# Exploring a nanobody's interface with an ArsR-type protein

The target was an HTH arsR-type domain-containing protein: MEFYVDIDLASTGFAAVGSSPRLQVLTLLVRSGEAGLTTGDIQQKLGIPASTLTHHLKHLADGNIIKQVKQGRAVFNIANYDHLHALADFLLNECCVDALPETEV

The starting nanobody, numbered sequentially rather than by an antibody scheme: ELQLVESGGGLVQAGGSLTVSCAASGFFIEVYTMGWSRQAPGKERELVAAINSVDQTAYADTVKGRFTISRDNAKNTLYLQMNSLKPEDTAMYYCAKARYMRGIYVDYWGQGTQVTVSG

The predicted pose of the binder on its target:
Amino acid sequence: MEFYVDIDLASTGFAAVGSSPRLQVLTLLVRSGEAGLTTGDIQQKLGIPASTLTHHLKHLADGNIIKQVKQGRAVFNIANYDHLHALADFLLNECCVDALPETEV
Amino acid sequence: ELQLVESGGGLVQAGGSLTVSCAASGFFIEVYTMGWSRQAPGKERELVAAINSVDQTAYADTVKGRFTISRDNAKNTLYLQMNSLKPEDTAMYYCAKARYMRGIYVDYWGQGTQVTVSG
């Protein structure tokens, strides 16, 4: 039983992390664990304007890189660890398949 | 604090349909791979359906086309719609919280709900 990440799903995810500011946001969230961080927590830690951070979080969420979960008045931002692993596997599963014809097992 | 509570099991005639539910608390189901496992008497537990954090679904060959996994993130509830039920589907059905790391690794099961298919 397996999940398949096609090239369109992979492309959307990689595009979402393809900027230094968004990658900084993601790295902070990855390190925070399953509880994630509120938008205010992220803003305080990174010191960036609120409108800029909201834009970054939307791009990351649209790419399935994070989940934004509303609980009461707070929005929790949580790294999508499973999908991050799936994107990494997407790249690694394609590694060198055409360049190693004689190493077939 | 983390809980998975299954419900909706029961007795159903072969060819019938049944939906089982799993109410989750202590975590957000939308962030994880969630699944349904079943265990029939004398058999090993098997994962029959899974849904990941990007809403992709996967099924065991024995249930593909008959079972549909879904979730309601607002209610934090997982579902399994079972159609065209067979006596072989008789089992205890468990809600599963899992991780995906080159495969599905179940971290936690609930207590289960019994599904019995007669006929």

Every structure and effect on binding here is a computed prediction, presumably a fair guess but never a measurement.

## The loops around the target's Phe3 and Asp82

Trial 1, Y32I+T33I+A50K, was predicted to impair binding. The binder's Tyr32 had hydrogen-bonded to target Glu34, and its Thr33 to target Asp82, through hydroxyls that isoleucine lacks. The new Lys50 reached the backbone of target Met1, while the binder's Tyr100 shifted toward target His85 and Asp89 and its Arg102 lost a salt bridge. The polar losses may have outweighed the gains, though we cannot blame any one mutation. The starting design remained the baseline.

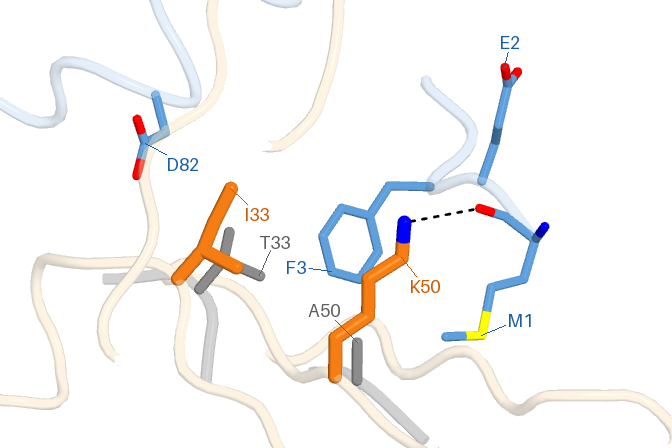
T33I and A50K near target Met1, Glu2, Phe3 and Asp82, with old side chains gray, new ones orange and target residues blue. Dashes in these pictures mark polar contacts in a single prediction; a bond that most other predictions lack is treated as absent in the text.

In trial 2, T57L was predicted to be tolerated, with binding about unchanged. Threonine at this CDR2 position only grazed the target's Phe3, and leucine did the same. A more hydrophobic side chain presumably had little to offer with so little surface to cover, and the baseline kept its threonine.

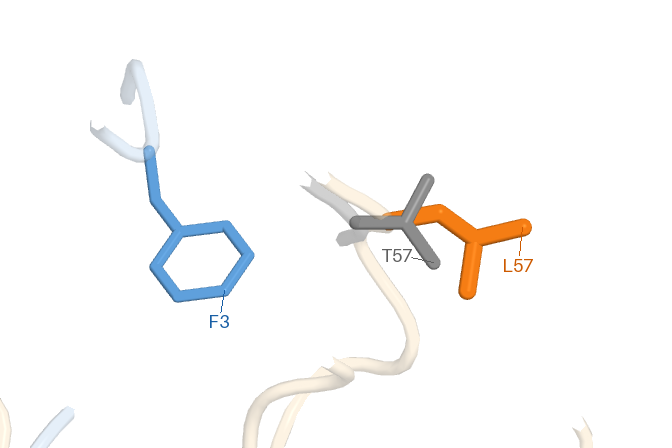
T57L beside the target's Phe3.

Trial 3 brought Y59M+Y100D+R102G, which was predicted to improve binding. In CDR3, Asp100 kept the backbone hydrogen bond to target Asp82 but gave up the tyrosine's packing against target Phe3 and Asp82. Glycine at binder position 102 removed the salt bridge to target Asp89, and position 59 stayed at the fringe. Notice that these were losses, so the contacts did not explain the gain. All three mutations went into the new baseline.

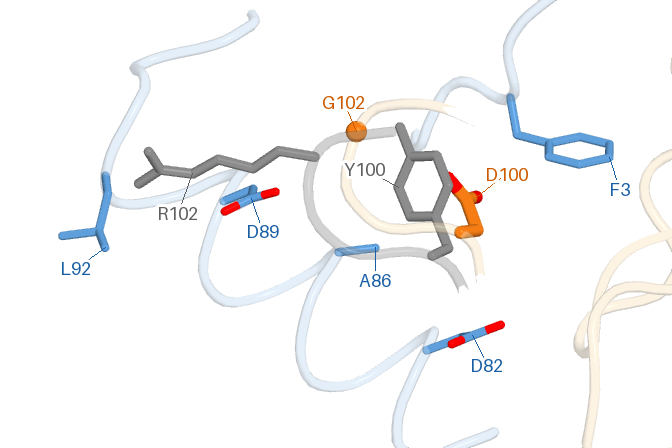
Y100D and R102G with target Phe3, Asp82, Ala86, Asp89 and Leu92.

## CDR2, CDR1 and the target surface beneath them

S53I, in trial 4, was predicted to be severely damaging. The binder's Ser53 had hydrogen-bonded to target Asn80 and, through its backbone, to target Lys67. With isoleucine there, the nanobody could not be placed reliably, so we have no new contacts to inspect. A larger side chain with no hydroxyl plausibly suited this polar spot poorly.

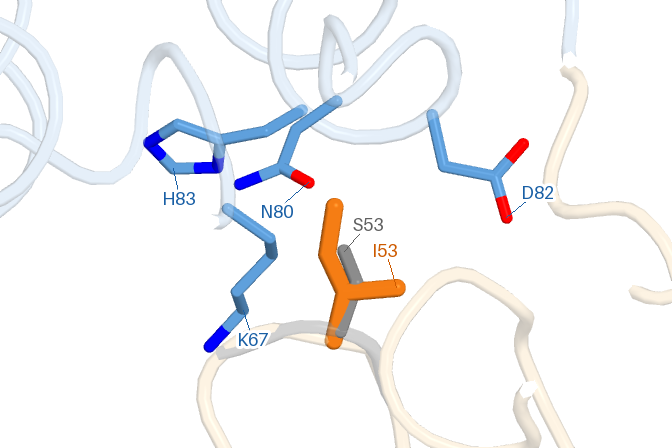
S53I among the target's Lys67, Asn80, Asp82 and His83.

Next door, trial 5 made N52L, and this was predicted to impair binding greatly. The binder's Asn52 had rested against target Phe3. You might expect leucine to suit an aromatic neighbor, yet no dependable complex emerged. Perhaps the asparagine's amide helped to shape CDR2, as it often does in turns, but the contacts left that open.

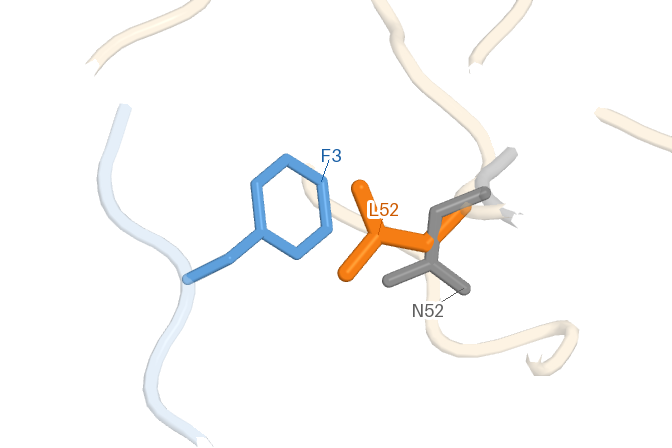
N52L next to target Phe3.

Trial 6 moved to CDR1 with F28L, predicted to be highly damaging. The binder's Phe28 had spread across Val69, Gln71 and Ile78 on the target's strands, whereas leucine reached only Val69. The binder's Glu30 and Val31 also lost their respective contacts with target Val69 and Ile78. It seems that a broad, flat ring both covered this patch and seated the surrounding loop.

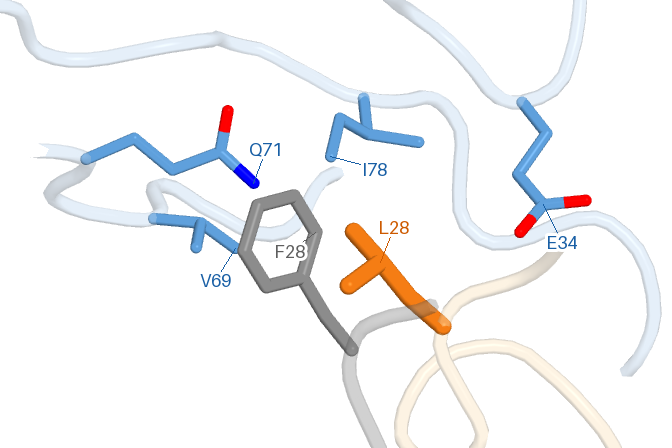
F28L with target Glu34, Val69, Gln71 and Ile78.

For trial 7, the combination T33I+I51L+I104T was predicted to impair binding sharply. In the baseline, Thr33 hydrogen-bonded to target Asp82, Ile104 lay against target Met1 and Phe3, and Ile51 hardly met the target. The variant had no trustworthy binding arrangement. Losing a hydroxyl at one site and hydrophobic surface at another could both have mattered, but their effects were inseparable. The design from trial 3 remained the baseline.

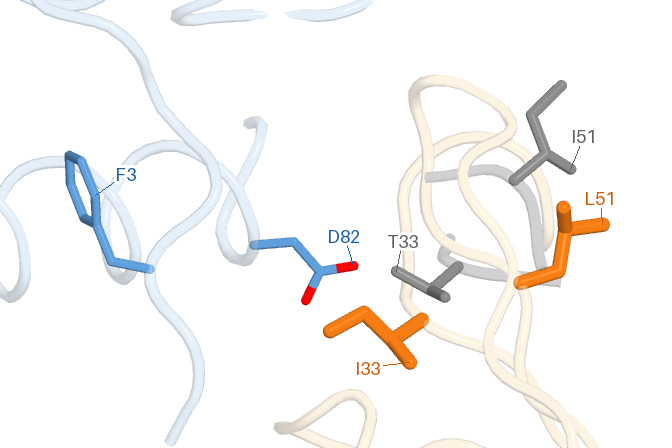
T33I and I51L near the target's Phe3 and Asp82.

## CDR3 against the target's helix

In trial 8, M101R was predicted to be advantageous. The binder's Met101 had simply leaned on target His85. Arginine preserved that contact, added a hydrogen bond to the histidine and formed a salt bridge with target Asp82, against which the binder's Asp100 now settled too. A long side chain with a positive tip apparently suited this acidic stretch of helix, and Arg101 joined the baseline.

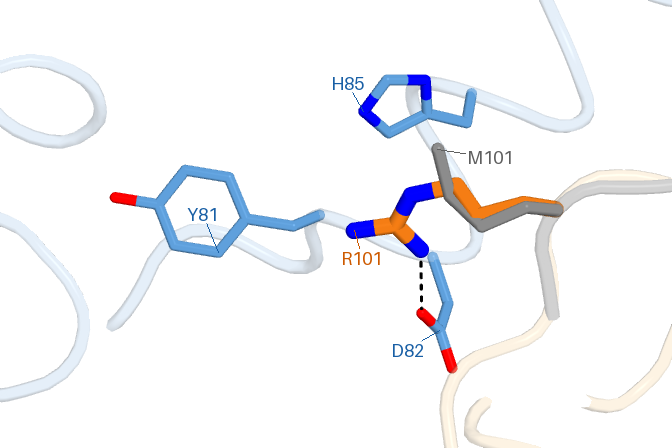
M101R beside target Tyr81, Asp82 and His85.

Trial 9 changed the same position with R101I, which was predicted to impair binding severely. Isoleucine still touched target His85, but the hydrogen bond and salt bridge vanished, as did the packing of binder Asp100 against target Asp82. Since methionine, arginine and isoleucine all reached the histidine, the arginine's advantage probably lay in its charged end.

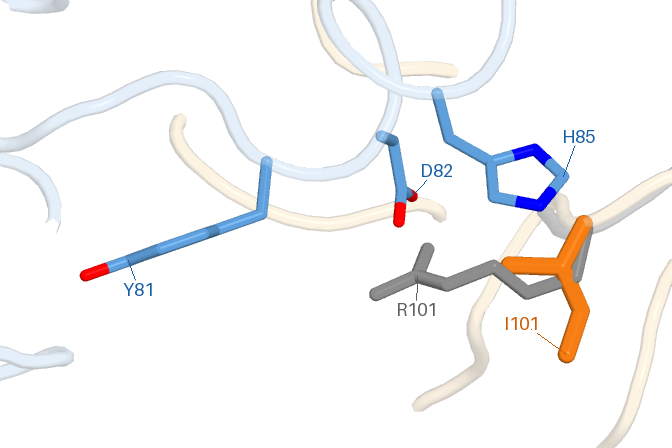
R101I beside target Tyr81, Asp82 and His85.

## The target's strands and amino terminus

F28T was the mutation in trial 10, and it was predicted to be very damaging. Like leucine earlier, threonine held on to target Val69 while losing Gln71 and Ile78, and the binder's Glu30 again slipped off Val69. A nonpolar replacement and a polar one had now fared alike, which suggested that the ring's size and shape were what counted.

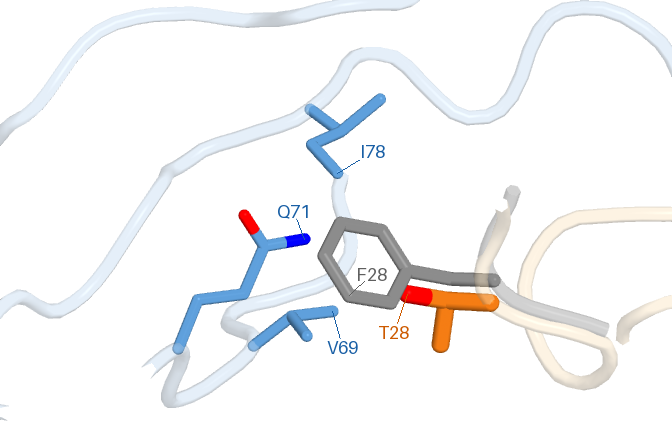
F28T with the target's Val69, Gln71 and Ile78.

Trial 11 combined F28T+D100Y+I104L and was predicted to impair binding greatly. The binder's Thr28 again reached only target Val69. Its Tyr100 traded contacts with target Asp82 for contacts with Glu2 and Phe3, including a hydrogen bond to the Phe3 backbone. Its Leu104 failed to keep the isoleucine's hold on target Met1 and Phe3. Because F28T was so costly alone, we cannot say what the others contributed.

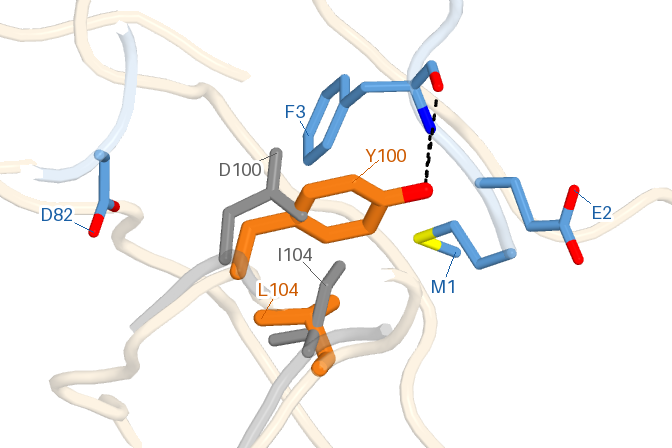
D100Y and I104L near target Met1, Glu2, Phe3 and Asp82.

In trial 12, I104W alone was predicted to be strongly damaging. Although larger than isoleucine, tryptophan lost target Met1 and Phe3 and found no lasting contact elsewhere. The binder's Asp100 also let go of target Asp82, and its framework Arg71 came near the similarly charged target Lys67. The bulky ring may have failed to fit and displaced CDR3.

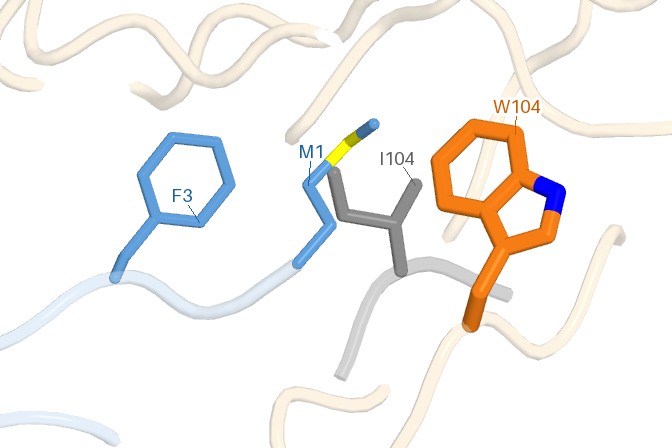
I104W with the target's Met1 and Phe3.

## The rim and the polar contacts around target Lys67 and Asp82

Trial 13, I51P+R99K+G102N, was predicted to impair binding drastically. The binder's Ile51, Arg99 and Gly102 had only brushed the target, yet the variant gave no credible complex. The cause may have been internal to the nanobody, since proline restricts the backbone and replacing glycine can hinder a tight turn. No mutation was isolated here, and none was kept.

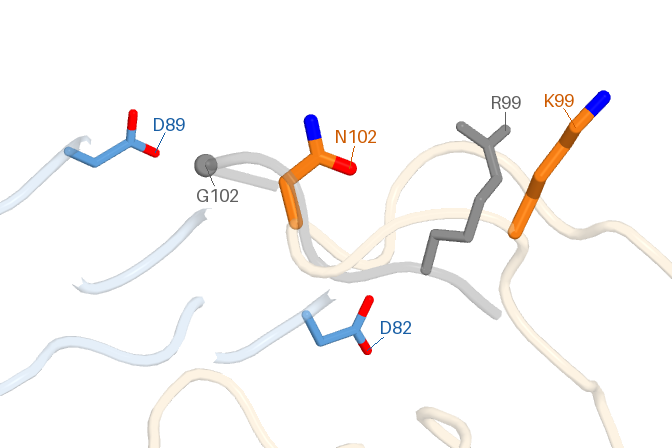
G102N and R99K near target Asp82 and Asp89, with the variant overlaid on the earlier design's pose.

With trial 14 came T33N, predicted to be severely damaging. The binder's Thr33 had hydrogen-bonded to target Asp82 through both backbone and side chain, and asparagine retained only the backbone bond. Binder Arg71 also approached target Lys67. Isoleucine had dropped the same side-chain bond in trial 1, so the position seemed to need a precisely placed hydroxyl, for which an amide was no substitute.

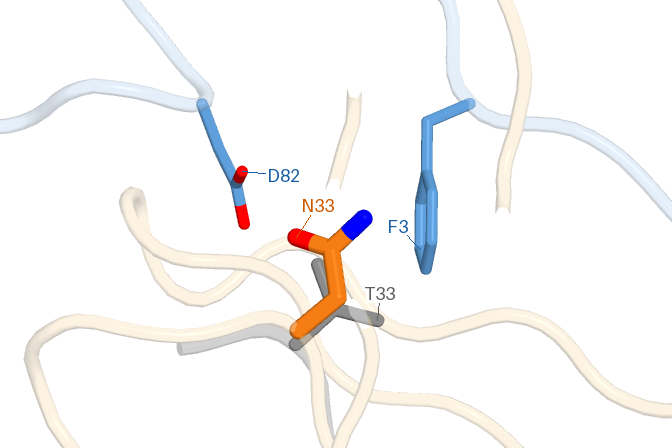
T33N beside target Phe3 and Asp82.

Trial 15 reversed a charge with E30R and was predicted to impair binding heavily. The binder's Glu30 had lain against target Val69. Arginine lay against target Lys67 instead, bringing positive charges together. That repulsion was a likely cause, and a new contact between binder Phe28 and target Phe76 evidently did not compensate.

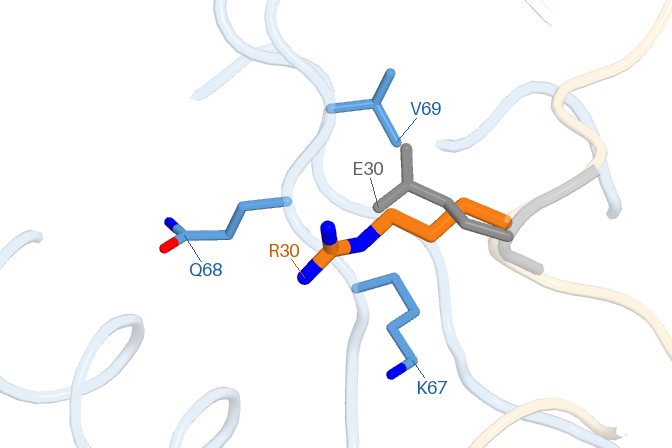
E30R with the target's Lys67, Gln68 and Val69.

Y32R+A58F+D100E, in trial 16, was predicted to be highly damaging. The binder's Arg32 replaced a hydrogen bond to target Glu34 with a salt bridge, and its Lys97 paired with that glutamate too. Its Phe58 touched target Met1 and Phe3, as alanine had. However, binder Glu100 put negative charge near target Asp82, and binder Arg71 neared target Lys67. Repulsion or added bulk may have outweighed the new salt bridges.

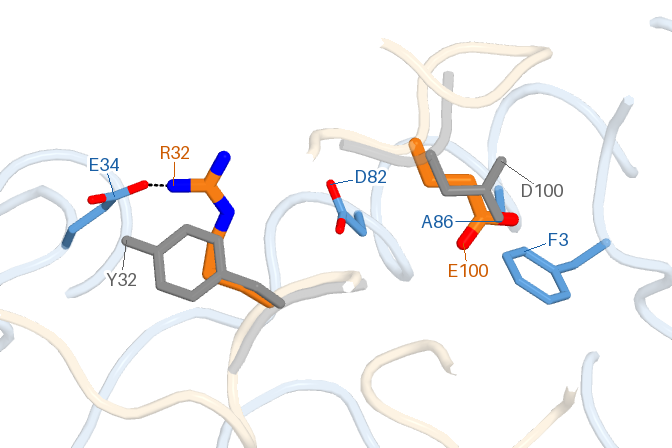
D100E and Y32R with target Phe3, Glu34, Asp82 and Ala86.

Trial 17 returned to CDR2 with S53E, which was predicted to impair binding. Glutamate kept the serine's hydrogen bonds to target Lys67 and Asn80 and added one to target Asn64, but its charge sat close to target Asp82. Among other shifts, binder Thr33 lost its backbone bond to that aspartate, and binder Val54 left target Asn64. The extra contacts apparently came at too high an electrostatic price.

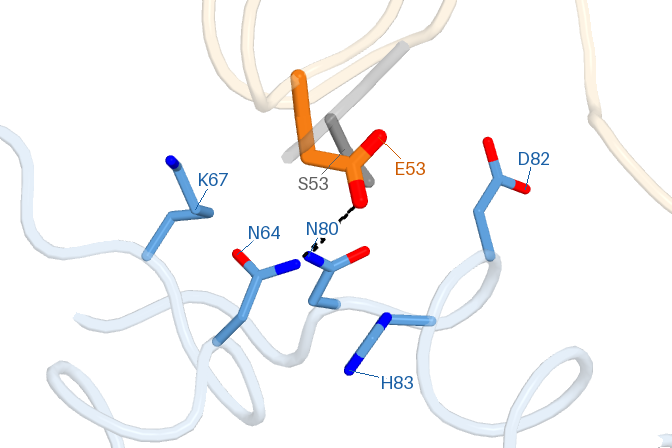
S53E among target Asn64, Lys67, Asn80, Asp82 and His83.

In trial 18, D100R was predicted to be severely damaging. A positive residue near target Asp82 might sound attractive, but the arginine lay against target Ala86, and the old backbone bond to Asp82 disappeared. The binder's Arg101 lost both its salt bridge and its packing with target His85, while its Val31 shifted toward target Asn80 and Asp82. The loops seemed to have slid out of register. The baseline was still the design from trial 8.

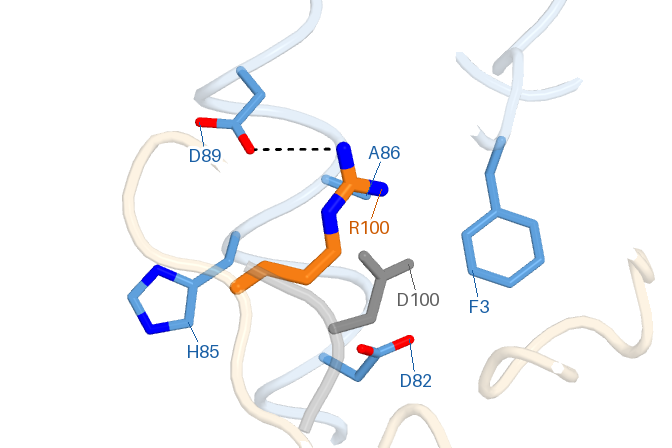
D100R with target Phe3, Asp82, His85, Ala86 and Asp89.

Trial 19 made S53T, and this was predicted to improve binding. Threonine preserved the serine's hydrogen bonds to target Lys67 and Asn80 and also nestled against target Asp82. Set beside isoleucine and glutamate, it suggested that this site favored a small, uncharged side chain bearing a hydroxyl, with room for an extra methyl group. Thr53 entered the baseline.

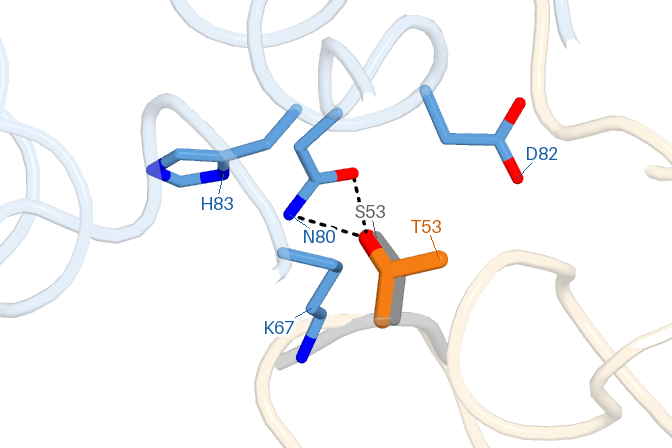
S53T among the target's Lys67, Asn80, Asp82 and His83.

## The interface as a whole

The best design came from trial 19 and carried S53T+Y59M+Y100D+M101R+R102G, which together were predicted to improve binding greatly over the start.

Its sequence was: ELQLVESGGGLVQAGGSLTVSCAASGFFIEVYTMGWSRQAPGKERELVAAINTVDQTAMADTVKGRFTISRDNAKNTLYLQMNSLKPEDTAMYYCAKARDRGGIYVDYWGQGTQVTVSG

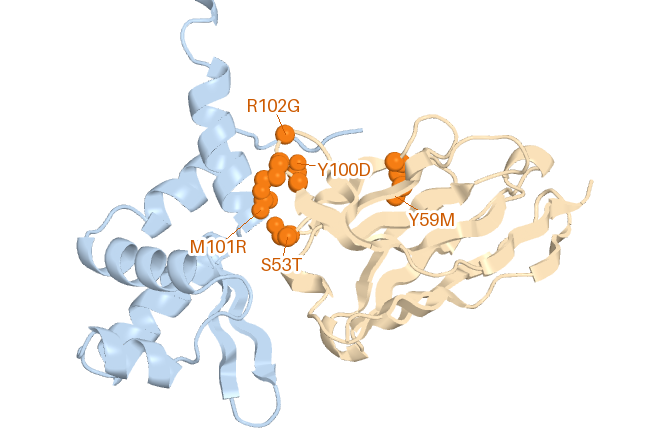
The final complex, with the target pale blue, the binder pale orange and side chains that differ from the start as orange spheres.

So what did this target want from a binder? The predictions favored a polar network centered on target Asp82. On the binder, that meant a hydroxyl from Thr33, a backbone hydrogen bond from Asp100, and a long, positive Arg101 that also lay along target Tyr81 and His85. A small, neutral Thr53 tied this center to target Lys67 and Asn80.

Around that network, the predictions favored well-fitted hydrophobic side chains: the binder's aromatic Phe28 across target Val69, Gln71 and Ile78, and its Ile104 against target Met1 and Phe3. They also favored keeping the binder's Asn52 and Glu30, whereas its peripheral position 57 accepted leucine. Its Tyr32 hydrogen-bonded to target Glu34 but was never changed alone.

The changes to avoid, by these predictions, were shrinking binder residue 28, putting a bulky ring at 104, and replacing polar residues at 52, 53 or 101 with hydrophobic ones. So were positive charge beside target Lys67 and glutamates reaching toward target Asp82. Even a complementary charge depended on placement, since arginine was predicted to improve binding at binder position 101 and to impair it severely at 100.